The surface covered by the binder was the exposed edge of a β-strand and the neighboring stretch of helix on an acylphosphatase from Nitrososphaeria. The binder was a nanobody. No experiments stand behind this account: the structures and all effects on binding were computed.

Target sequence: MNDLDWNKDGQIKVRVHIIVKGKVQGVYFRQNAQRVCNGYGVTGWVRNMEDGSVETILEGDKNSVEDAISWFKVGPPSAHVEKIELRYDRYSGEFQDFKINY

Starting nanobody: DVQLVESGGGLVQPGGSLRLSCAYSGSIGLIISMDWYRQAPGKERELVAGIKFNYNGEADSTNYADSVKGRFTISRDSAKNTVYLQMNSLKPEDTAVYYCNAMEIDGGLHTAYWGQGTQVTVSS

Structure prediction before any mutation:
Amino acid sequence: MNDLDWNKDGQIKVRVHIIVKGKVQGVYFRQNAQRVCNGYGVTGWVRNMEDGSVETILEGDKNSVEDAISWFKVGPPSAHVEKIELRYDRYSGEFQDFKINY
Amino acid sequence: DVQLVESGGGLVQPGGSLRLSCAYSGSIGLIISMDWYRQAPGKERELVAGIKFNYNGEADSTNYADSVKGRFTISRDSAKNTVYLQMNSLKPEDTAVYYCNAMEIDGGLHTAYWGQGTQVTVSS
Repeated sequence: MNDLDWNKDGQIKVRVHIIVKGKVQGVYFRQNAQRVCNGYGVTGWVRNMEDGSVETILEGDKNSVEDAISWFKVGPPSAHVEKIELRYDRYSGEFQDFKINY
Repeated sequence: DVQLVESGGGLVQPGGSLRLSCAYSGSIGLIISMDWYRQAPGKERELVAGIKFNYNGEADSTNYADSVKGRFTISRDSAKNTVYLQMNSLKPEDTAVYYCNAMEIDGGLHTAYWGQGTQVTVSS
């Protein structure tokens, strides 16, 4: 057995920057994102952008962050997500919770 | 942009089978995953099945919602740029619009795209 099973144990921490496009403001997106990320133990923040999109930074265990990304593809019931764009980056560890920024 | 076209939906009786197809085109980068979601009237869109690929384009893993395990199988034909969802032992609660979602990576940017959906109706 090689070390691949150890590395898949959720020890890998990631940081992801996501832009969510569509009907995503005024639909409780940020509030639901906070609930979902707290449930997965994902830290970071979410905010509304002036162009109508939602911007978020997620940090945490790779599997937990990927579960959160799956949620961001859909959004809350009132939302209509057309597209998400994301980039992976080095984990910083700078966040203690998941906050809504204004 | 990646374009996704779902097909294979239709009307089927309980206990029947359908095979959905999702063909993709227009990819500039690498498709690293493809998923099937569904949305029943009045319900949230939910993940049904997913398949991930390694950077050699080989299938790496699959996952399924508990409600479809043992009945649905996701697979891929890389020669045709197509992912399939084989749906067996269909039940009325499987009635929904089924959507394909693909994740593309290009130059470090990951982009997820949706298809237009295909209707599956399970009714006697």

Residues are numbered sequentially along each chain, not by an antibody scheme. At the start, the nanobody's CDR3 loop lay along the target strand, with His110 and Ala112 hydrogen-bonded, backbone to backbone, to target Leu86 and Ile84. Framework residues Tyr37, Arg45 and Trp114 covered Val74 of the target helix, while nanobody Asp35 and Asn101 engaged target Lys73. Each mutant was built on the running best and compared with it. All substitutions were in the nanobody.

Predicted engagement of the target by the L30R mutant intensified greatly. Neither the leucine nor the arginine at this CDR1 position touched the target consistently, so the contacts did not explain the gain. L30R was carried forward as the running best.

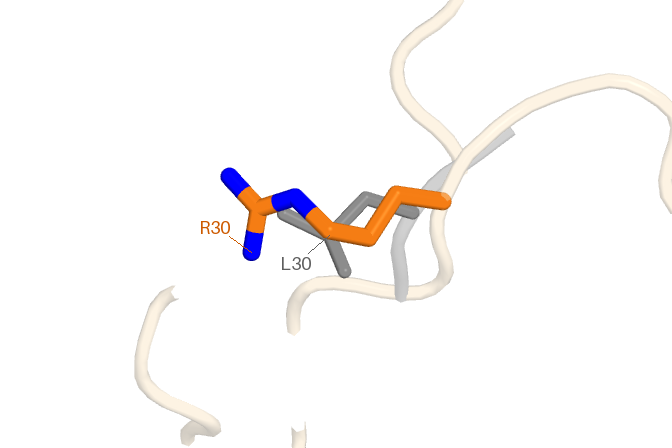
L30R, with no target residue near enough to draw; close-ups show old side chains in gray, new ones in orange and target residues in blue. Dashes in these pictures mark polar contacts in a single prediction; some don't hold up in repeat predictions, and the text doesn't count them.

Following H110L, the complex was predicted to be about equally stable. In CDR3, leucine kept the histidine's backbone hydrogen bond and packing with target Leu86, although it lost contact with Tyr88. Backbone pairing does not require a particular side chain, which may explain the tolerance. The substitution was not retained.

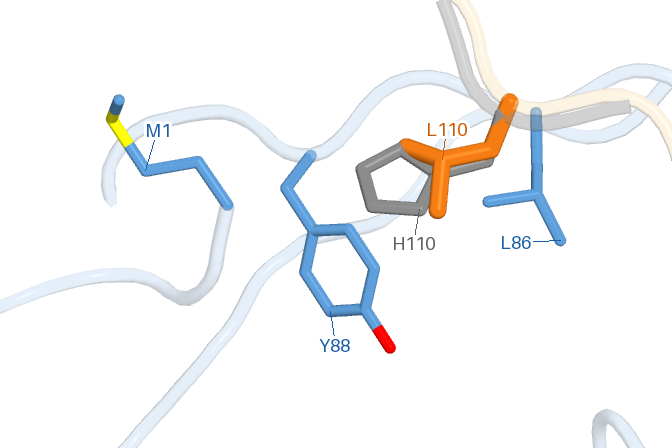
H110L with target Met1, Leu86 and Tyr88.

The mutant N101D+G108R+L109F was classified as strongly affinity-reducing in the prediction. Asn101 had hydrogen-bonded to target Lys73, Gly108 had grazed Leu86 and Arg87, and Leu109 had rested against Arg87. The mutant could not be placed reliably on the target, so its contacts were unknown and no single substitution could be blamed.

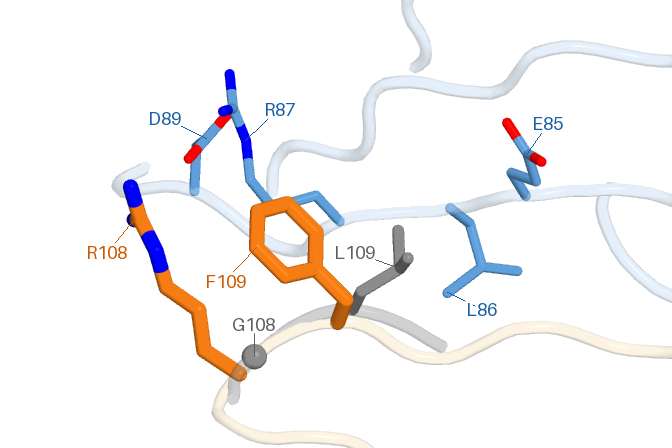
G108R and L109F with target Glu85, Leu86, Arg87 and Asp89.

The I28T+H110L+A112L mutant was a keeper, predicted to bind better. Ala112 had packed only against target Ile84, whereas leucine also reached Lys73 and preserved the backbone bond. Leu110 covered target Leu86 and Tyr88, and CDR1 position 28 had no steady contact before or after. Nanobody Met103, Ile105 and Trp114 gained contacts with target Leu86, Asp3 and Val81, respectively, while Asn101 lost its hydrogen bond to Lys73. Fuller nonpolar packing was a plausible cause, but this comparison alone could not assign credit. All three substitutions entered the running best.

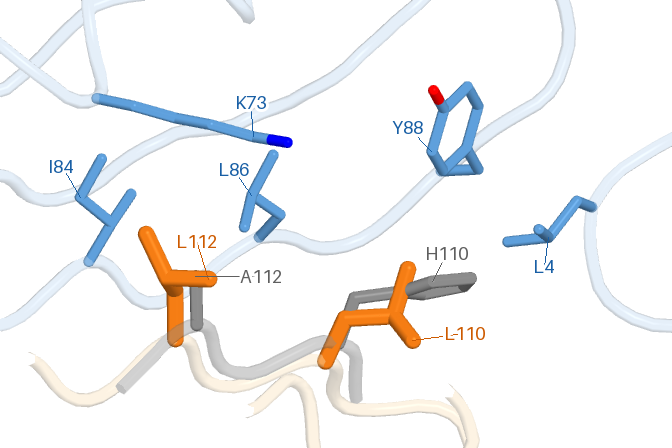
H110L and A112L with target Leu4, Lys73, Ile84, Leu86 and Tyr88.

The L112D+Y113W mutant probably bound much less strongly, according to the prediction. Leu112 had lain against target Lys73 and Ile84, and Tyr113 against Lys83, but no dependable arrangement emerged for their replacements. A carboxylate beside Ile84 may have been costly even with a lysine nearby, although the tryptophan could also have contributed.

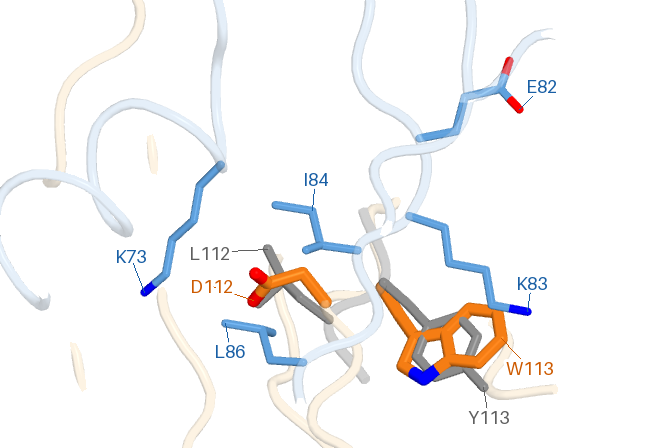
L112D+Y113W laid onto the earlier design's pose, with target Lys73, Glu82, Lys83, Ile84 and Leu86.

Modelled engagement by the G107A mutant persisted essentially unchanged. Alanine made the same backbone hydrogen bond to target Arg87 as glycine, suggesting room for a methyl group. Nanobody Ile105 lost its contact with target Asp3 at no evident cost. Gly107 stayed in the running best.

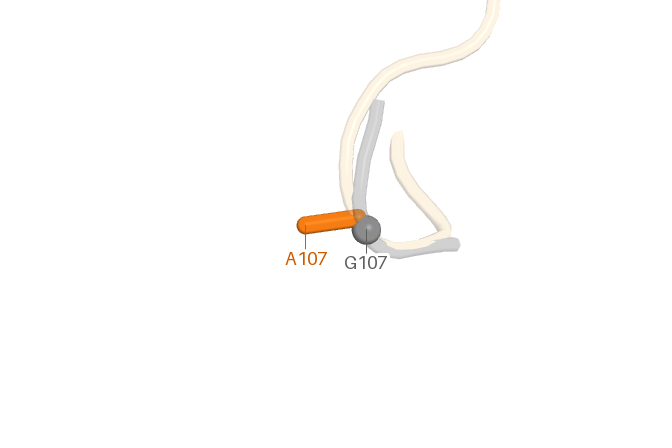
G107A, with no target residue near enough to draw.

Following L109W+L112Q, the modelled complex was far less stable. Tryptophan spread over target Glu85 and Leu86 as well as Arg87, and glutamine kept the contacts of Leu112 while adding a hydrogen bond to the Lys73 backbone. Nanobody Trp114, however, exchanged its bond to that backbone for one to target Val81, and Met103 shifted from target Leu86 to Lys73. The new contacts evidently did not make up for replacing the two leucines.

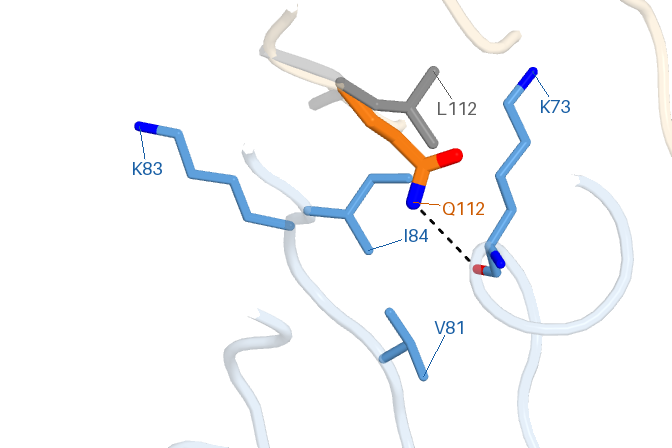
L112Q with target Lys73, Val81, Lys83 and Ile84.

The prediction classed L109E as strongly affinity-reducing. Leucine had packed against target Arg87, and although a glutamate might in principle pair with that arginine, no reliable complex was obtained. Target Glu85 lies on the same face of the strand, so charge repulsion may have compounded the loss of nonpolar packing.

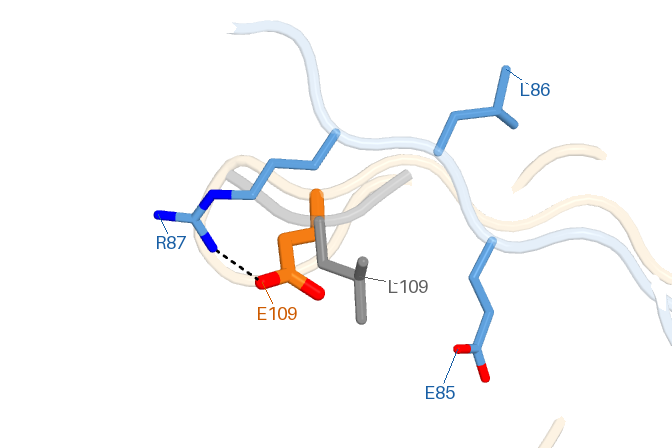
L109E with target Glu85, Leu86 and Arg87.

The L112A mutant was dropped, with much worse predicted binding. Alanine retained the backbone bond and packing with target Ile84 but no longer reached Lys73, and nanobody Thr111 and Tyr113 lost contact with target Lys83. The hydrogen bond from Asn101 to Lys73 returned without rescuing the complex. This reversion isolated Leu112 as an important part of the running best, probably because it filled the space between strand and helix.

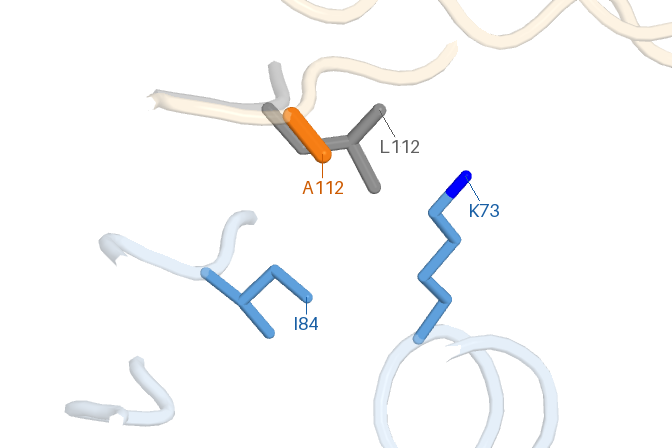
L112A with target Lys73 and Ile84.

The G107E+G108K mutant was expected to bind about as strongly as the running best. Glu107 gave up the glycine's backbone bond to target Arg87, and Lys108, like Gly108, only brushed Leu86 and Arg87. These positions seemed peripheral enough to accept long, charged side chains. Neither substitution was kept.

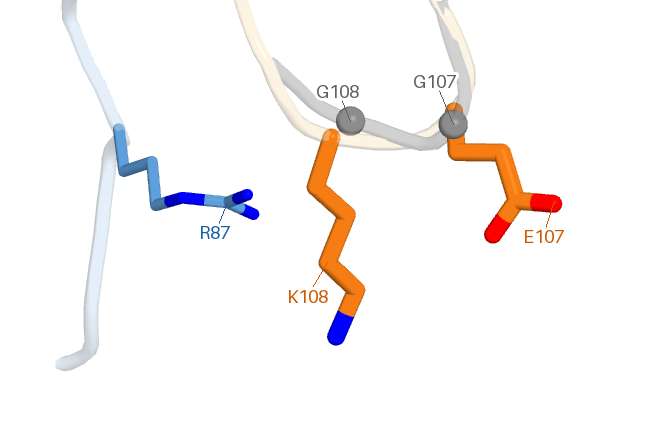
G107E and G108K with target Arg87.

Computed engagement by the M103Q+I105P+L109R mutant waned sharply. The original nonpolar side chains had touched target Leu86, Asp3 and Arg87, respectively, and the mutant had no trustworthy placement. Lost packing, a backbone constrained by proline, or repulsion between Arg109 and target Arg87 could each have been responsible.

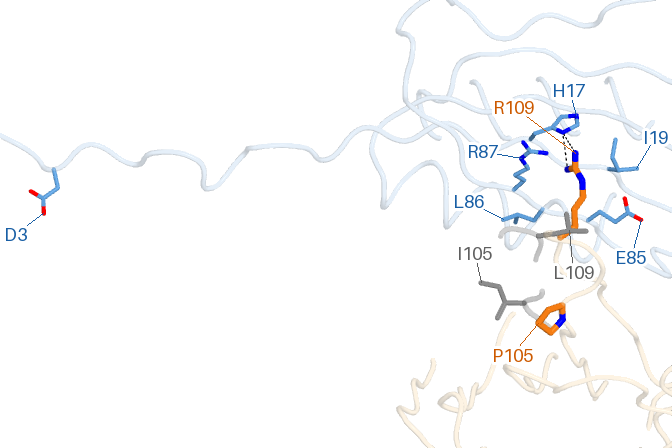
I105P and L109R with target Asp3, His17, Ile19, Glu85, Leu86 and Arg87.

Following L109Q, the complex was predicted to be much less stable. Glutamine formed a hydrogen bond to target Arg87 in place of the leucine's packing. Because glutamine is neutral, repulsion could not be the whole explanation at this position. The hydrocarbon portion of the arginine apparently offered more than an exposed hydrogen bond, which must compete with water.

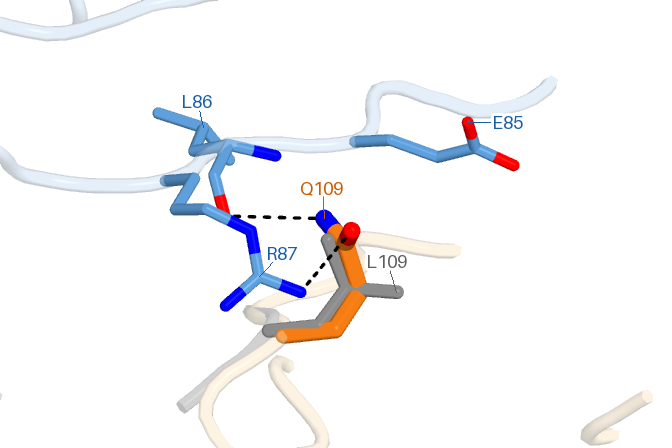
L109Q with target Glu85, Leu86 and Arg87.

The L109V mutant fell in the affinity-reducing class of predictions. Valine only skimmed target Glu85, Leu86 and Arg87, where leucine had packed against Arg87. The loss was milder than with glutamate or glutamine, suggesting that nonpolar character helped but that the longer reach of leucine also mattered.

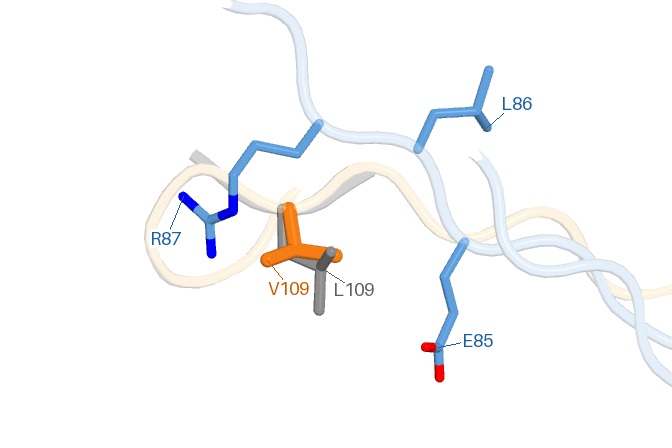
L109V with target Glu85, Leu86 and Arg87.

The L110R+L112R mutant was discarded, as it was predicted to bind far worse. The leucines had covered target Leu86 and Tyr88, and Lys73 and Ile84, respectively, and the arginines yielded no credible binding geometry. Placing two positive charges on this largely nonpolar patch, one beside Lys73, was a likely cause.

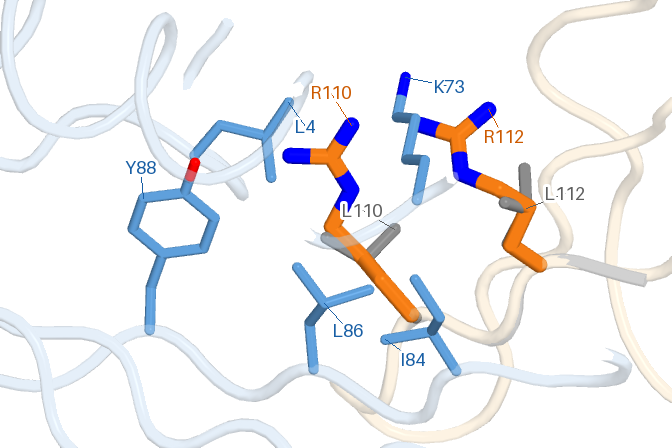
L110R+L112R laid onto the earlier design's pose, with target Leu4, Lys73, Ile84, Leu86 and Tyr88.

The L109V+T111Y mutant probably bound much less strongly, as modelled. Valine again made only glancing contact. Tyrosine kept the threonine's contact with target Lys83 and extended to Glu85, but nanobody Met103 and Ile105 lost their packing on target Leu86 and Asp3. The decline exceeded that of L109V alone, suggesting that the bulky ring added a penalty in this background.

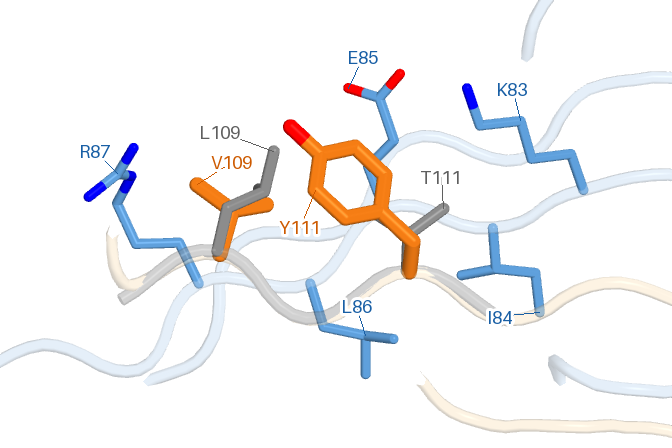
L109V+T111Y with target Lys83, Ile84, Glu85, Leu86 and Arg87.

Predicted engagement by the G108Y+Y113D mutant waned. Despite its size, Tyr108 had no more than the glycine's marginal contact with target Leu86 and Arg87. Asp113 still lay against target Lys83, as tyrosine had, but formed no salt bridge. Loss of the aromatic surface may have mattered, although the two substitutions were not separated.

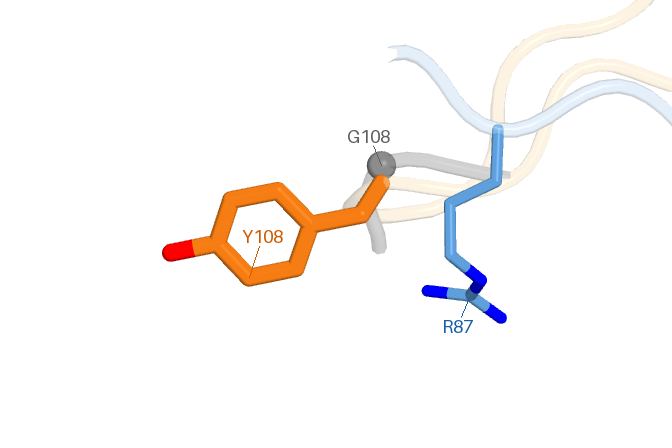
G108Y with target Arg87.

Following Y113F, the computed complex was about as stable as before. Phenylalanine packed against target Lys83 just as tyrosine had, implying that the hydroxyl group contributed little. The running best kept Tyr113.

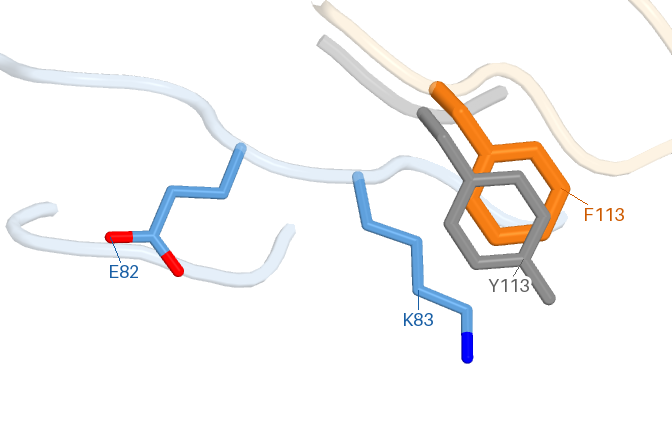
Y113F with target Glu82 and Lys83.

The mutant I105F+D106R was classified as affinity-enhancing in the prediction. Ile105 had touched target Asp3, whereas phenylalanine packed against Asp5 and Trp6 in a helix near the target's N-terminus. Position 106 made no steady contact as either aspartate or arginine. Nanobody Gly108 gained a backbone hydrogen bond to target Arg87, and Leu109 extended its packing to Glu85. Aromatic packing on Trp6 was a plausible source of the gain, but the charge reversal could also have helped. Both substitutions were carried forward.

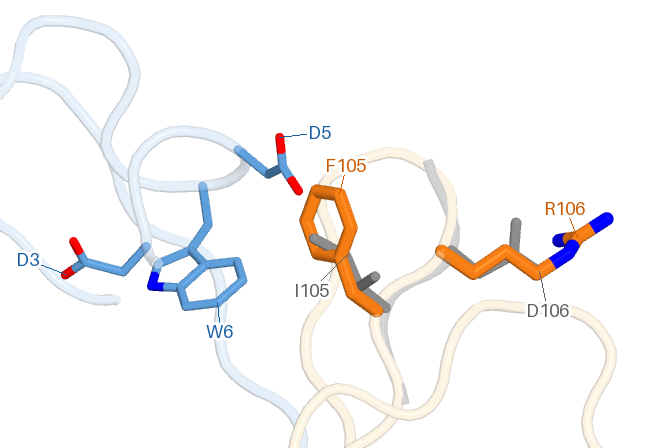
I105F+D106R with target Asp3, Asp5 and Trp6.

The best design overall was thus I28T+L30R+I105F+D106R+H110L+A112L, with a confidently modelled interface and far better predicted binding than the starting nanobody. In this complex Arg30 formed a salt bridge with target Asp5, a contact not seen when the arginine was introduced.

Final nanobody: DVQLVESGGGLVQPGGSLRLSCAYSGSTGRIISMDWYRQAPGKERELVAGIKFNYNGEADSTNYADSVKGRFTISRDSAKNTVYLQMNSLKPEDTAVYYCNAMEFRGGLLTLYWGQGTQVTVSS

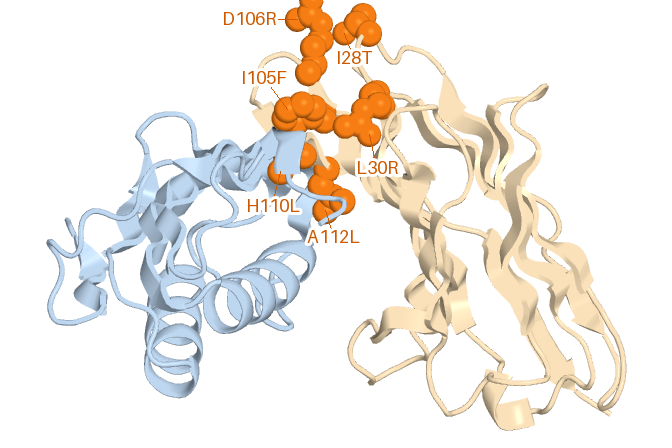
The whole final complex, with the target in pale blue, the nanobody in pale orange and the side chains that differ from the start as orange spheres.

For this target, the predictions favored a CDR3 paired backbone to backbone with target Ile84 and Leu86, and supported by nonpolar side chains of suitable length. The clearest preferences were for leucine at nanobody position 112, spanning target Ile84 and Lys73, and at position 109, lying along Arg87. Position 110 accepted leucine or histidine over target Leu86, and position 113 accepted tyrosine or phenylalanine against Lys83. Framework Tyr37, Arg45 and Trp114 covered the helix at Lys73 and Val74. On the side near target Asp5 and Trp6, the favored design carried Arg30 and Phe105, the latter tested only together with Arg106. Positions 107 and 108 were comparatively permissive. The predictions disfavored shortening Leu109 or Leu112, making Leu109 polar or charged, and every combination that put a polar or charged residue at 112 or a bulky ring at 109 or 111, even when it brought extra contacts.